# Reading a nanobody's interface with a DUF6894 protein

The surface this nanobody covers has two neighbouring parts. One is a stretch of helix with hydrophobic strand residues beside it, and the other is a set of loops rich in charged side chains. They belong to a DUF6894 domain-containing protein from Sphingomonas sp. Leaf357.

The target sequence: MPRYFFNIHNDTLTQDYEGREFASLDAAREYAISETRILAAESVRELGHLILDHRIDILTTGHERVATIRFGDVIKIKPHEIGRKS

The starting nanobody: QVQLQESGGGLVQAGGSLRLSCAASGYTYSFGRMGWYRQAPGKEREFVAAIYDDGSTNYADSVKGRFTISRDNAKNTVYLQMNSLKPEDTAVYYCAASKYPLQPPDYWGQGTQVTVSS

Structure prediction before any mutation:
């Protein structure tokens, strides 16, 4: 199974030197989406902010970045309906 | 306060087996990852094995097929079964835990010595 590495780009850079095996890039991406949502929730809870350009990068053993999951890619923000006729 | 307590280290002949245990106390959260690292004299600390909150495991290539990590029903105790030990496995073994699976360890044990003689 291919090994993927998940670098976290939030208030700091956290590099993944261990990696994990997944059956495919799609499986690794699904995992990263779930982890990205958790990190976004913790950013709100711990720091009171949500920075939509924070991200997890998925890399191969050869250090090629094969996907990027931004906080803004996995969080839906719906505005208030203040002043609307509905 | 969180404490990680290793046990099970010792002296063993090459080809032998040891089982390490790591018990966590003072913890109010589930760890996203628990695992083992080791450090031999004059070398950098290296990853050995990890178990994640979804039950999946991860092994360094040097120990695959020989070491098995497992978790107790409370998921606050992990074990490392080490089989077919080699002199190269001689090191201080550290238990480590992370709140989140993709973060570096937040907590470390004091270490337990494993010595594999020829």
């Amino acid at each position: 199974m291919p090994r993927y590495f998940f670098n976290i780009h939030n208030d700091t850079l956290t590099q993944d030197y261990e990696g994990r095996e997944f059956a495919s890039l799609d499986a690794a991406r699904e995992y990263a989406i779930s982890e990205t949502r958790i990190l976004a929730a913790e950013s709100v809870r711990e720091l009171g902010h949500l920075i939509l350009d924070h991200r997890i990068d998925i890399l191969t053993t050869g250090h090629e970045r094969v996907a990027t999951i931004r906080f803004g890619d996995v969080i839906k923000i719906k505005p208030h309906e203040i002043g609307r006729k509905s | 306060q969180v404490q990680l307590q290793e046990s099970g280290g010792g002296l063993v002949q090459a080809g032998g087996s040891l089982r390490l245990s790591c018990a966590a106390s003072g913890y109010t959260y589930s760890f996203g990852r628990m695992g083992w690292y080791r450090q031999a004299p004059g070398k950098e600390r290296e990853f050995v094995a990890a178990i994640y909150d979804d039950g999946s495991t991860n092994y360094a290539d040097s120990v695959k097929g020989r070491f098995t990590i497992s978790r107790d029903n409370a998921k606050n105790t992990v074990y490392l079964q080490m089989n077919s030990l080699k002199p190269e496995d001689t090191a201080v073994y550290y238990c480590a835990a992370s709140k989140y699976p993709l973060q570096p360890p937040d907590y470390w044990g004091q270490g337990t010595q494993v010595t594999v003689s020829s």

Residues are numbered sequentially along each chain, without an antibody numbering scheme. Every structure here is a model, and every effect on binding is a computed estimate that no experiment has tested. Each round alters the working design, meaning the best one so far, and is compared with it.

## The flanks of CDR3 and CDR2

Would K99→L, in the binder's CDR3, be preferred over the starting design? No, the starting design is predicted to bind better. K99 sits near the target's R45, and removing one of two neighbouring positive charges sounds helpful. But the leucine finds no lasting partner, and the binder's L102 loses touch with target I8. The lysine may help to shape the loop, and it stays.

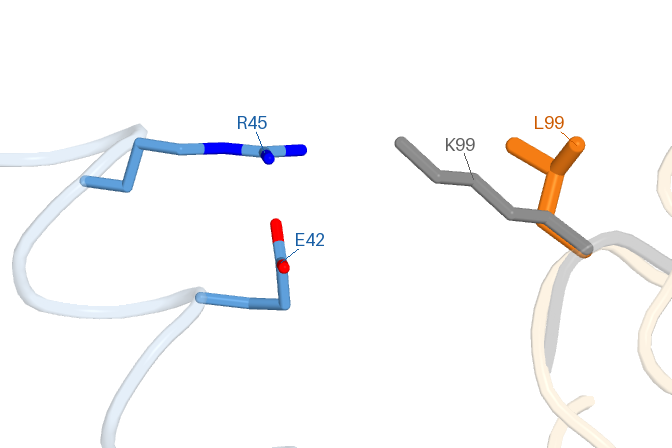
K99→L beside target E42 and R45, with the old side chain in gray, the new one in orange and target residues in blue. Dashes in these pictures mark polar contacts in a single prediction; the text goes by what most predictions agree on, which may be fewer bonds.

Suppose we need a binder at least as good as the working design. Does Y59→T in CDR2 clear that bar? Yes, it is predicted to match it. The tyrosine only grazes target R3, while the threonine variant makes a backbone hydrogen bond to it. That brings no evident advantage, and a tie leaves the working design unchanged.

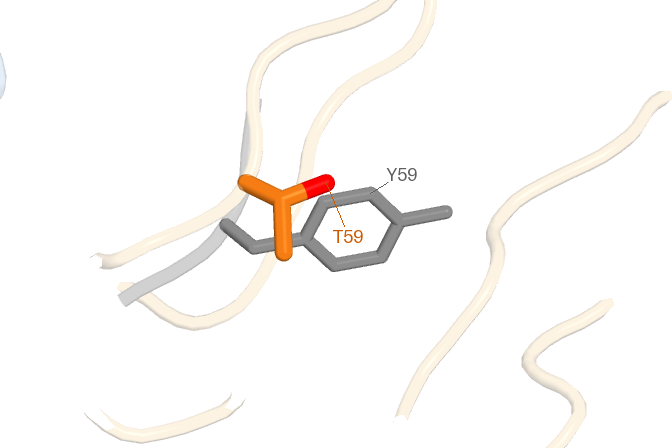
Y59→T, with no target residue near enough to be drawn.

Is Y100→F in CDR3 expected to hold the target more tightly than the working design does, or more loosely? Neither, as the prediction is about the same. The tyrosine lies against I38 and E42 of the target helix and hydrogen-bonds to E42. Phenylalanine gives up the bond but keeps the packing, which suggests that the ring matters more than its hydroxyl. We keep the tyrosine.

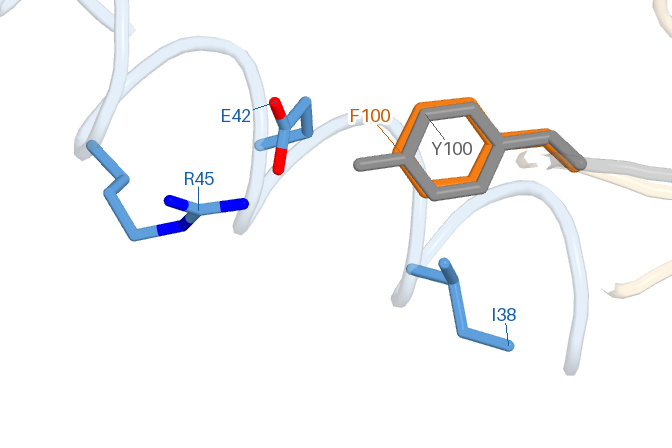
Y100→F with target I38, E42 and R45.

## CDR2 and the target's charged loops

Is Y52→S worse than the working design? Yes, it is predicted to be far worse. The binder's Y52 rests against target R20, and an aromatic face is a good partner for arginine's flat, charged end. With serine, the model cannot place the binder reliably, so we have no new contacts to read. Losing that broad surface is a plausible cause.

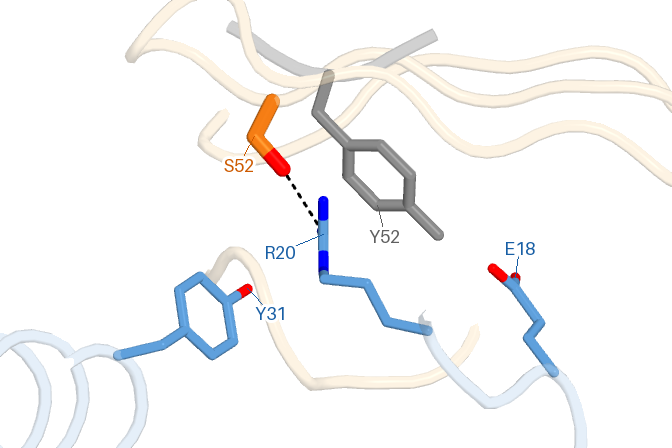
Y52→S with target E18, R20 and Y31.

Would the slightly larger Y52→T be preferred over the working design? No, the working design is expected to bind far better. Again no dependable complex emerges. Threonine offers a hydroxyl and a methyl group, but apparently neither replaces a ring that reaches R20. Y52 stays.

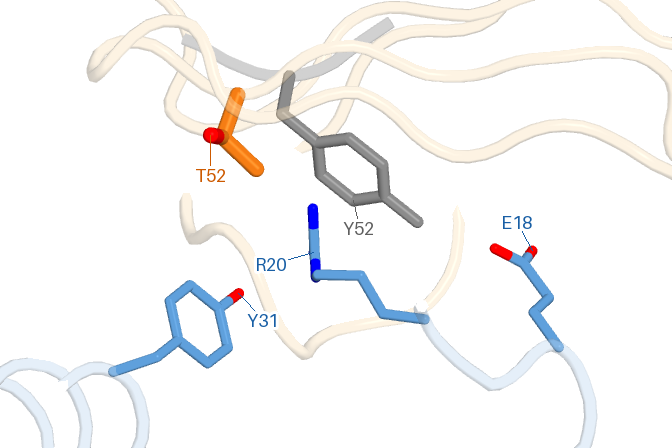
Y52→T with target E18, R20 and Y31.

Does N58→Y + P101→K + Q103→L at least equal the working design? No, it is predicted to fall far short. In CDR2, N58 hydrogen-bonds to target R3 and the backbone of G19. In CDR3, P101 leans on target E35, while Q103 brushes I8, T14 and L39. The variant has no trustworthy placement. A bulky tyrosine could disrupt the asparagine's bonds, but with three changes at once we cannot assign blame.

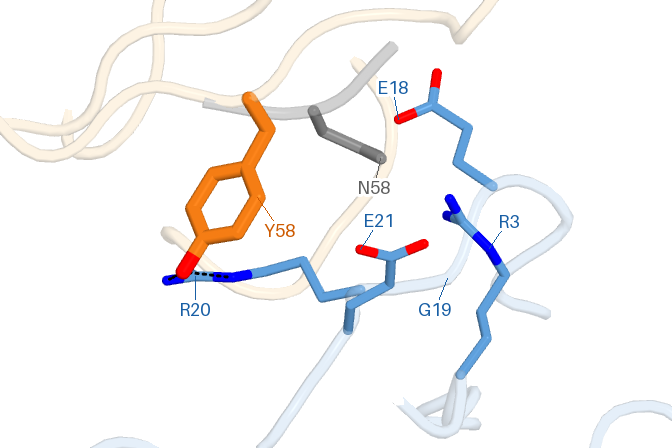
N58→Y with target R3, E18, G19, R20 and E21.

If we were choosing what to order, would S56→A + Y59→R + P104→S be a step up or down? Down, since predicted binding drops. Alanine lacks the hydroxyl through which the binder's S56 bonds to target R20, and serine hardly reaches target T14, where P104 sits snugly. R59 makes a backbone hydrogen bond to target R3, but the binder's L102 slips away from I8. Several small losses may add up, and we carry none of these changes forward.

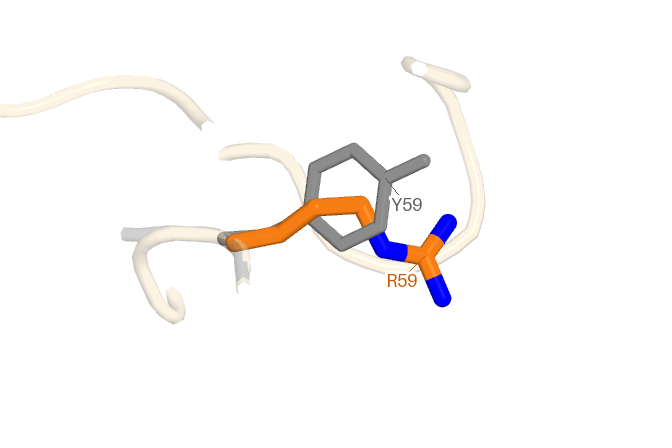
Y59→R, with no target residue close enough to appear.

## Around the target helix and R3

Is L102→P worse than the working design? No, the two are predicted to be equivalent. This CDR3 leucine nestles among target F6, I8, Y31 and E35, and proline keeps those contacts apart from I8.

The rest of the loop adjusts. The binder's Q103 settles against L39 and bonds to E42, and K99 is no longer close to R45. Meanwhile Y100 loses its bond to E42, and P101 its contact with E35. Gains and losses seem to cancel, and leucine remains.

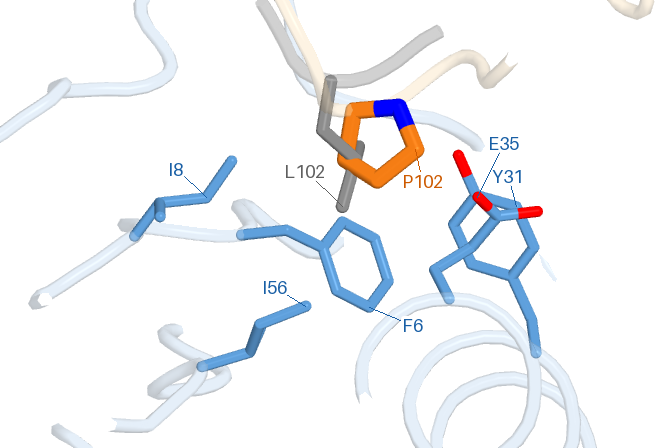
L102→P with target F6, I8, Y31, E35 and I56.

Would P101→K on its own be preferred over the working design? Yes, it is predicted to bind better. Proline merely rests on target E35. Lysine lies along both Y31 and E35 and forms a salt bridge with the glutamate, using its hydrocarbon stem as well as its charged tip. This seems to outweigh the loss of a salt bridge between binder D54 and target R20.

K101 enters the working design. Its earlier failure in company probably reflects N58→Y, Q103→L or the combination.

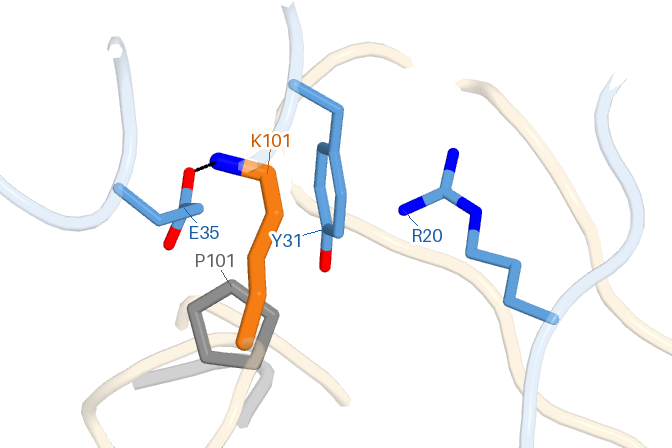
P101→K with target R20, Y31 and E35.

Does Y59→Q hold its own against this new working design? Yes, it matches it in predicted binding. In this background the tyrosine already makes the backbone hydrogen bond to target R3, and glutamine does likewise. A main-chain bond can survive many side-chain swaps, which may explain the tie. The change is not adopted.

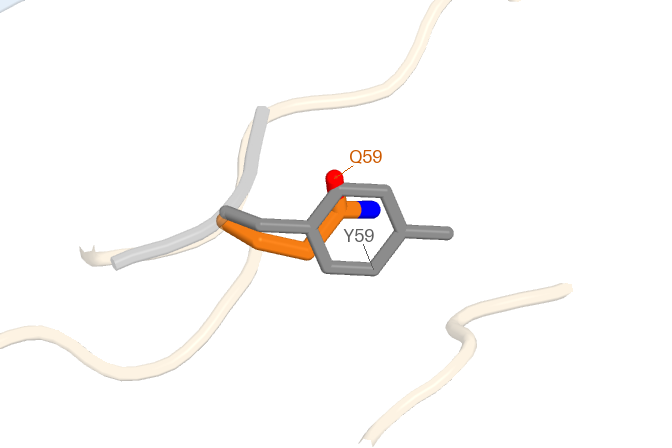
Y59→Q, where no target residue lies near enough to show.

Does Q103→M move predicted binding up or down? Up, according to the model. The CDR3 glutamine makes only glancing contact with target L39. Methionine, similar in length but nonpolar and flexible, fits against that leucine, and the binder's Y100 now reaches L39 too. Better cover for a hydrophobic spot on the helix is the likely benefit, and M103 joins K101 in the working design.

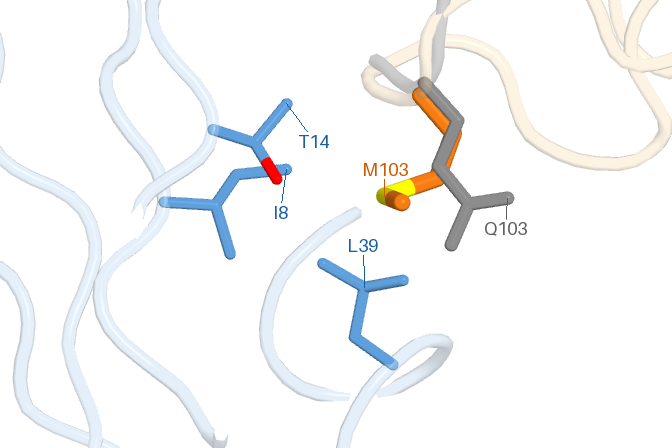
Q103→M with target I8, T14 and L39.

Is L102→Y worse than the working design? Yes, far worse by prediction. Leucine here sits among target F6, Y31 and E35, whereas the tyrosine variant yields no credible bound arrangement. Since the compact proline is tolerated, we can infer that the recess has little room for a large ring with a polar tip. We keep L102.

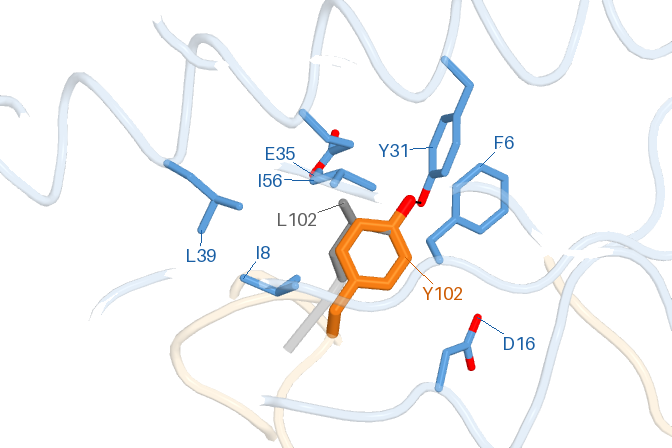
L102→Y with target F6, I8, D16, Y31, E35, L39 and I56.

## Across the binding loops

Would Y52→E, which sets a negative charge opposite an arginine, be preferred? No, the working design is predicted to bind better. The glutamate does form a salt bridge with target R20, and it also touches and hydrogen-bonds to Y31. Yet the binder's S56 loses its bond to R20, and N58 no longer lies against that arginine. An unfavorable approach of binder D61 to target E21 also disappears, without rescuing the result.

Glutamate preserves a plausible complex where serine and threonine do not, perhaps because it still engages R20. Tyrosine seems better at keeping R20 available to the rest of CDR2, and it stays.

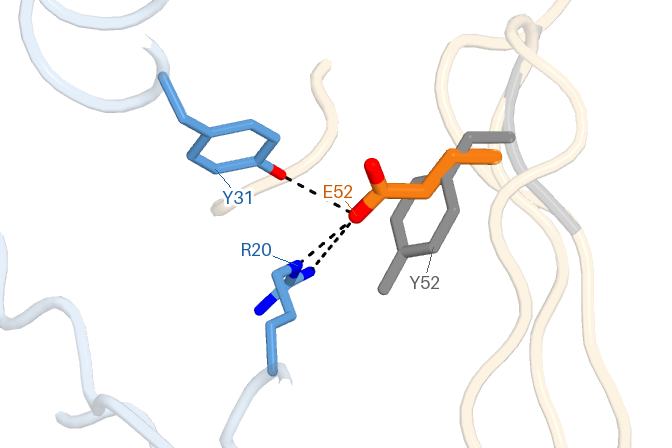
Y52→E with target R20 and Y31.

Does R33→Y in CDR1 meet the standard of the working design? No, it is predicted to fall short. R33 forms a salt bridge with target E18, a residue also held by the binder's framework Y37 and F47. Tyrosine makes no persistent contact in its place. Binder D61 is again relieved of its closeness to E21, but the lost charge pair probably matters more. R33 is retained.

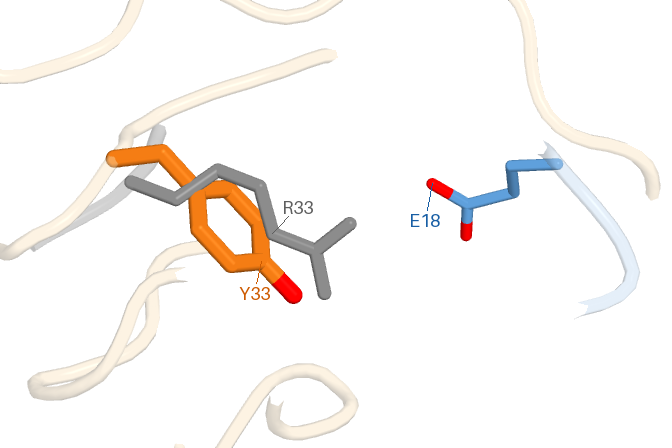
R33→Y with target E18.

Is G32→A + Y59→T + Y100→F expected to bind better or worse than the working design? Better, in the prediction. Position 32, in CDR1, has no regular contact with the target as either glycine or alanine. T59 keeps the backbone bond to target R3. F100 keeps the packing against I38, L39 and E42, while shedding the tyrosine's hydrogen bonds to E42 and R45. Elsewhere, binder D61 gains a salt bridge with R3, and K99 no longer sits near R45.

It is tempting to credit the alanine, because the other two changes are neutral alone. But those comparisons use an earlier design, and G32→A is never tried by itself. All three go forward as a group.

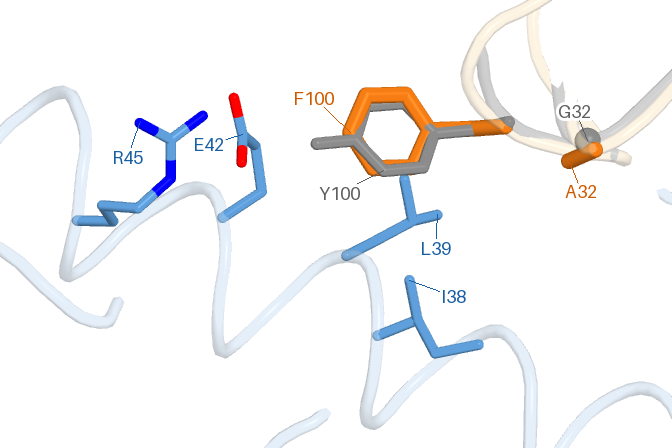
Y100→F and G32→A with target I38, L39, E42 and R45.

Is Y52→R + N58→R + P104→M worse than this working design? Yes, the prediction is far worse. The changes remove the binder's ring against target R20, its asparagine bonds to R3 and G19, and its proline against T14. The model finds no convincing way to seat the variant. Placing arginines near the target's own R3 and R20 could well cause repulsion, although no single change is isolated. The set is discarded.

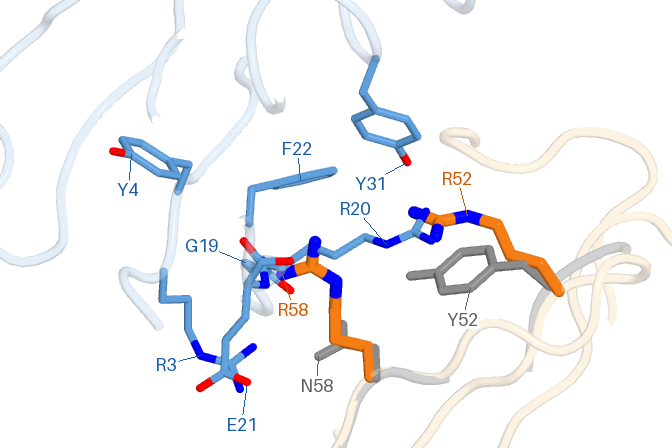
N58→R and Y52→R, laid onto the earlier design's pose, with target R3, G19, R20, E21 and Y31 among the residues drawn.

Would R33→Y + F100→S + L102→F be preferred over the working design? No, the working design is expected to bind far better. The variant cannot be positioned with any certainty. It gives up the arginine that pairs with target E18 and the ring covering I38, L39 and E42, and it puts a larger residue among F6, Y31 and E35. R33→Y already hurts alone, but the shares of the other two are unknown. We keep none of them.

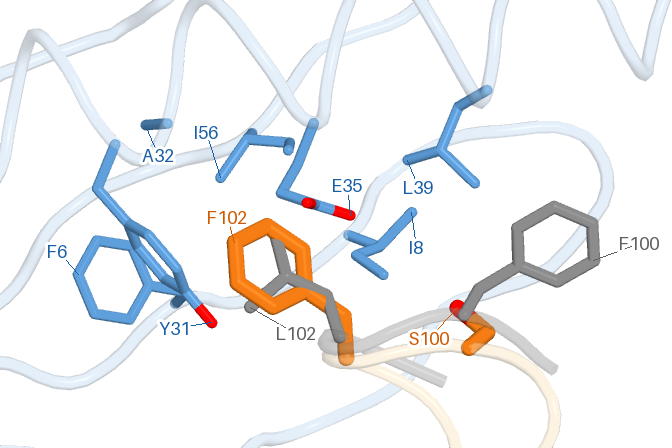
L102→F and F100→S with target F6, I8, Y31, E35 and L39 among the residues drawn.

## What the target wants

The best design overall carries G32→A + Y59→T + Y100→F + P101→K + Q103→M. It is predicted to bind far better than the start, and its interface is modelled with confidence.

Its sequence: QVQLQESGGGLVQAGGSLRLSCAASGYTYSFARMGWYRQAPGKEREFVAAIYDDGSTNTADSVKGRFTISRDNAKNTVYLQMNSLKPEDTAVYYCAASKFKLMPPDYWGQGTQVTVSS

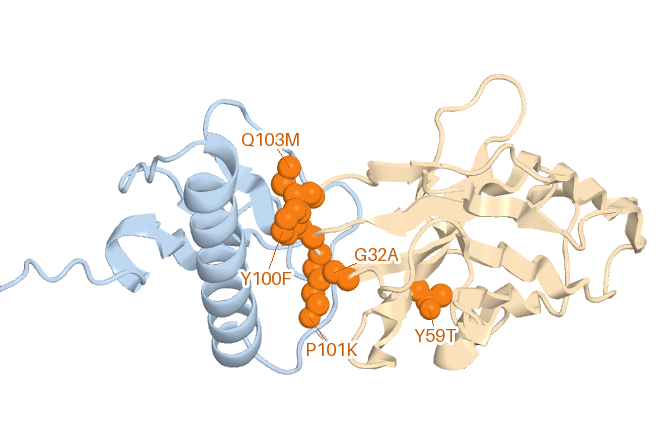
The final complex, with the target in pale blue, the binder in pale orange and side chains that differ from the start as orange spheres.

Along the target helix, the predictions favor close nonpolar packing from CDR3, together with a well-placed charge. They support an aromatic ring at binder position 100 over I38, L39 and E42, lysine at 101 for E35, and methionine at 103 for L39. Position 102 appears to need a modest nonpolar side chain, leucine or proline, beside F6 and Y31.

On the target's loops, they favor binder R33 opposite E18 and Y52 against R20. Binder S56, N58 and P104 also make contacts worth preserving, though they are changed only in groups. Position 59 is tolerant, probably because it bonds through its backbone.

The predictions argue against small residues at binder position 52, large rings at 102, and probably extra positive charge facing target R3 and R20. They also caution against judging a charge in isolation, since both removing the apparent repulsion at binder K99 and adding a salt bridge at position 52 lower predicted binding.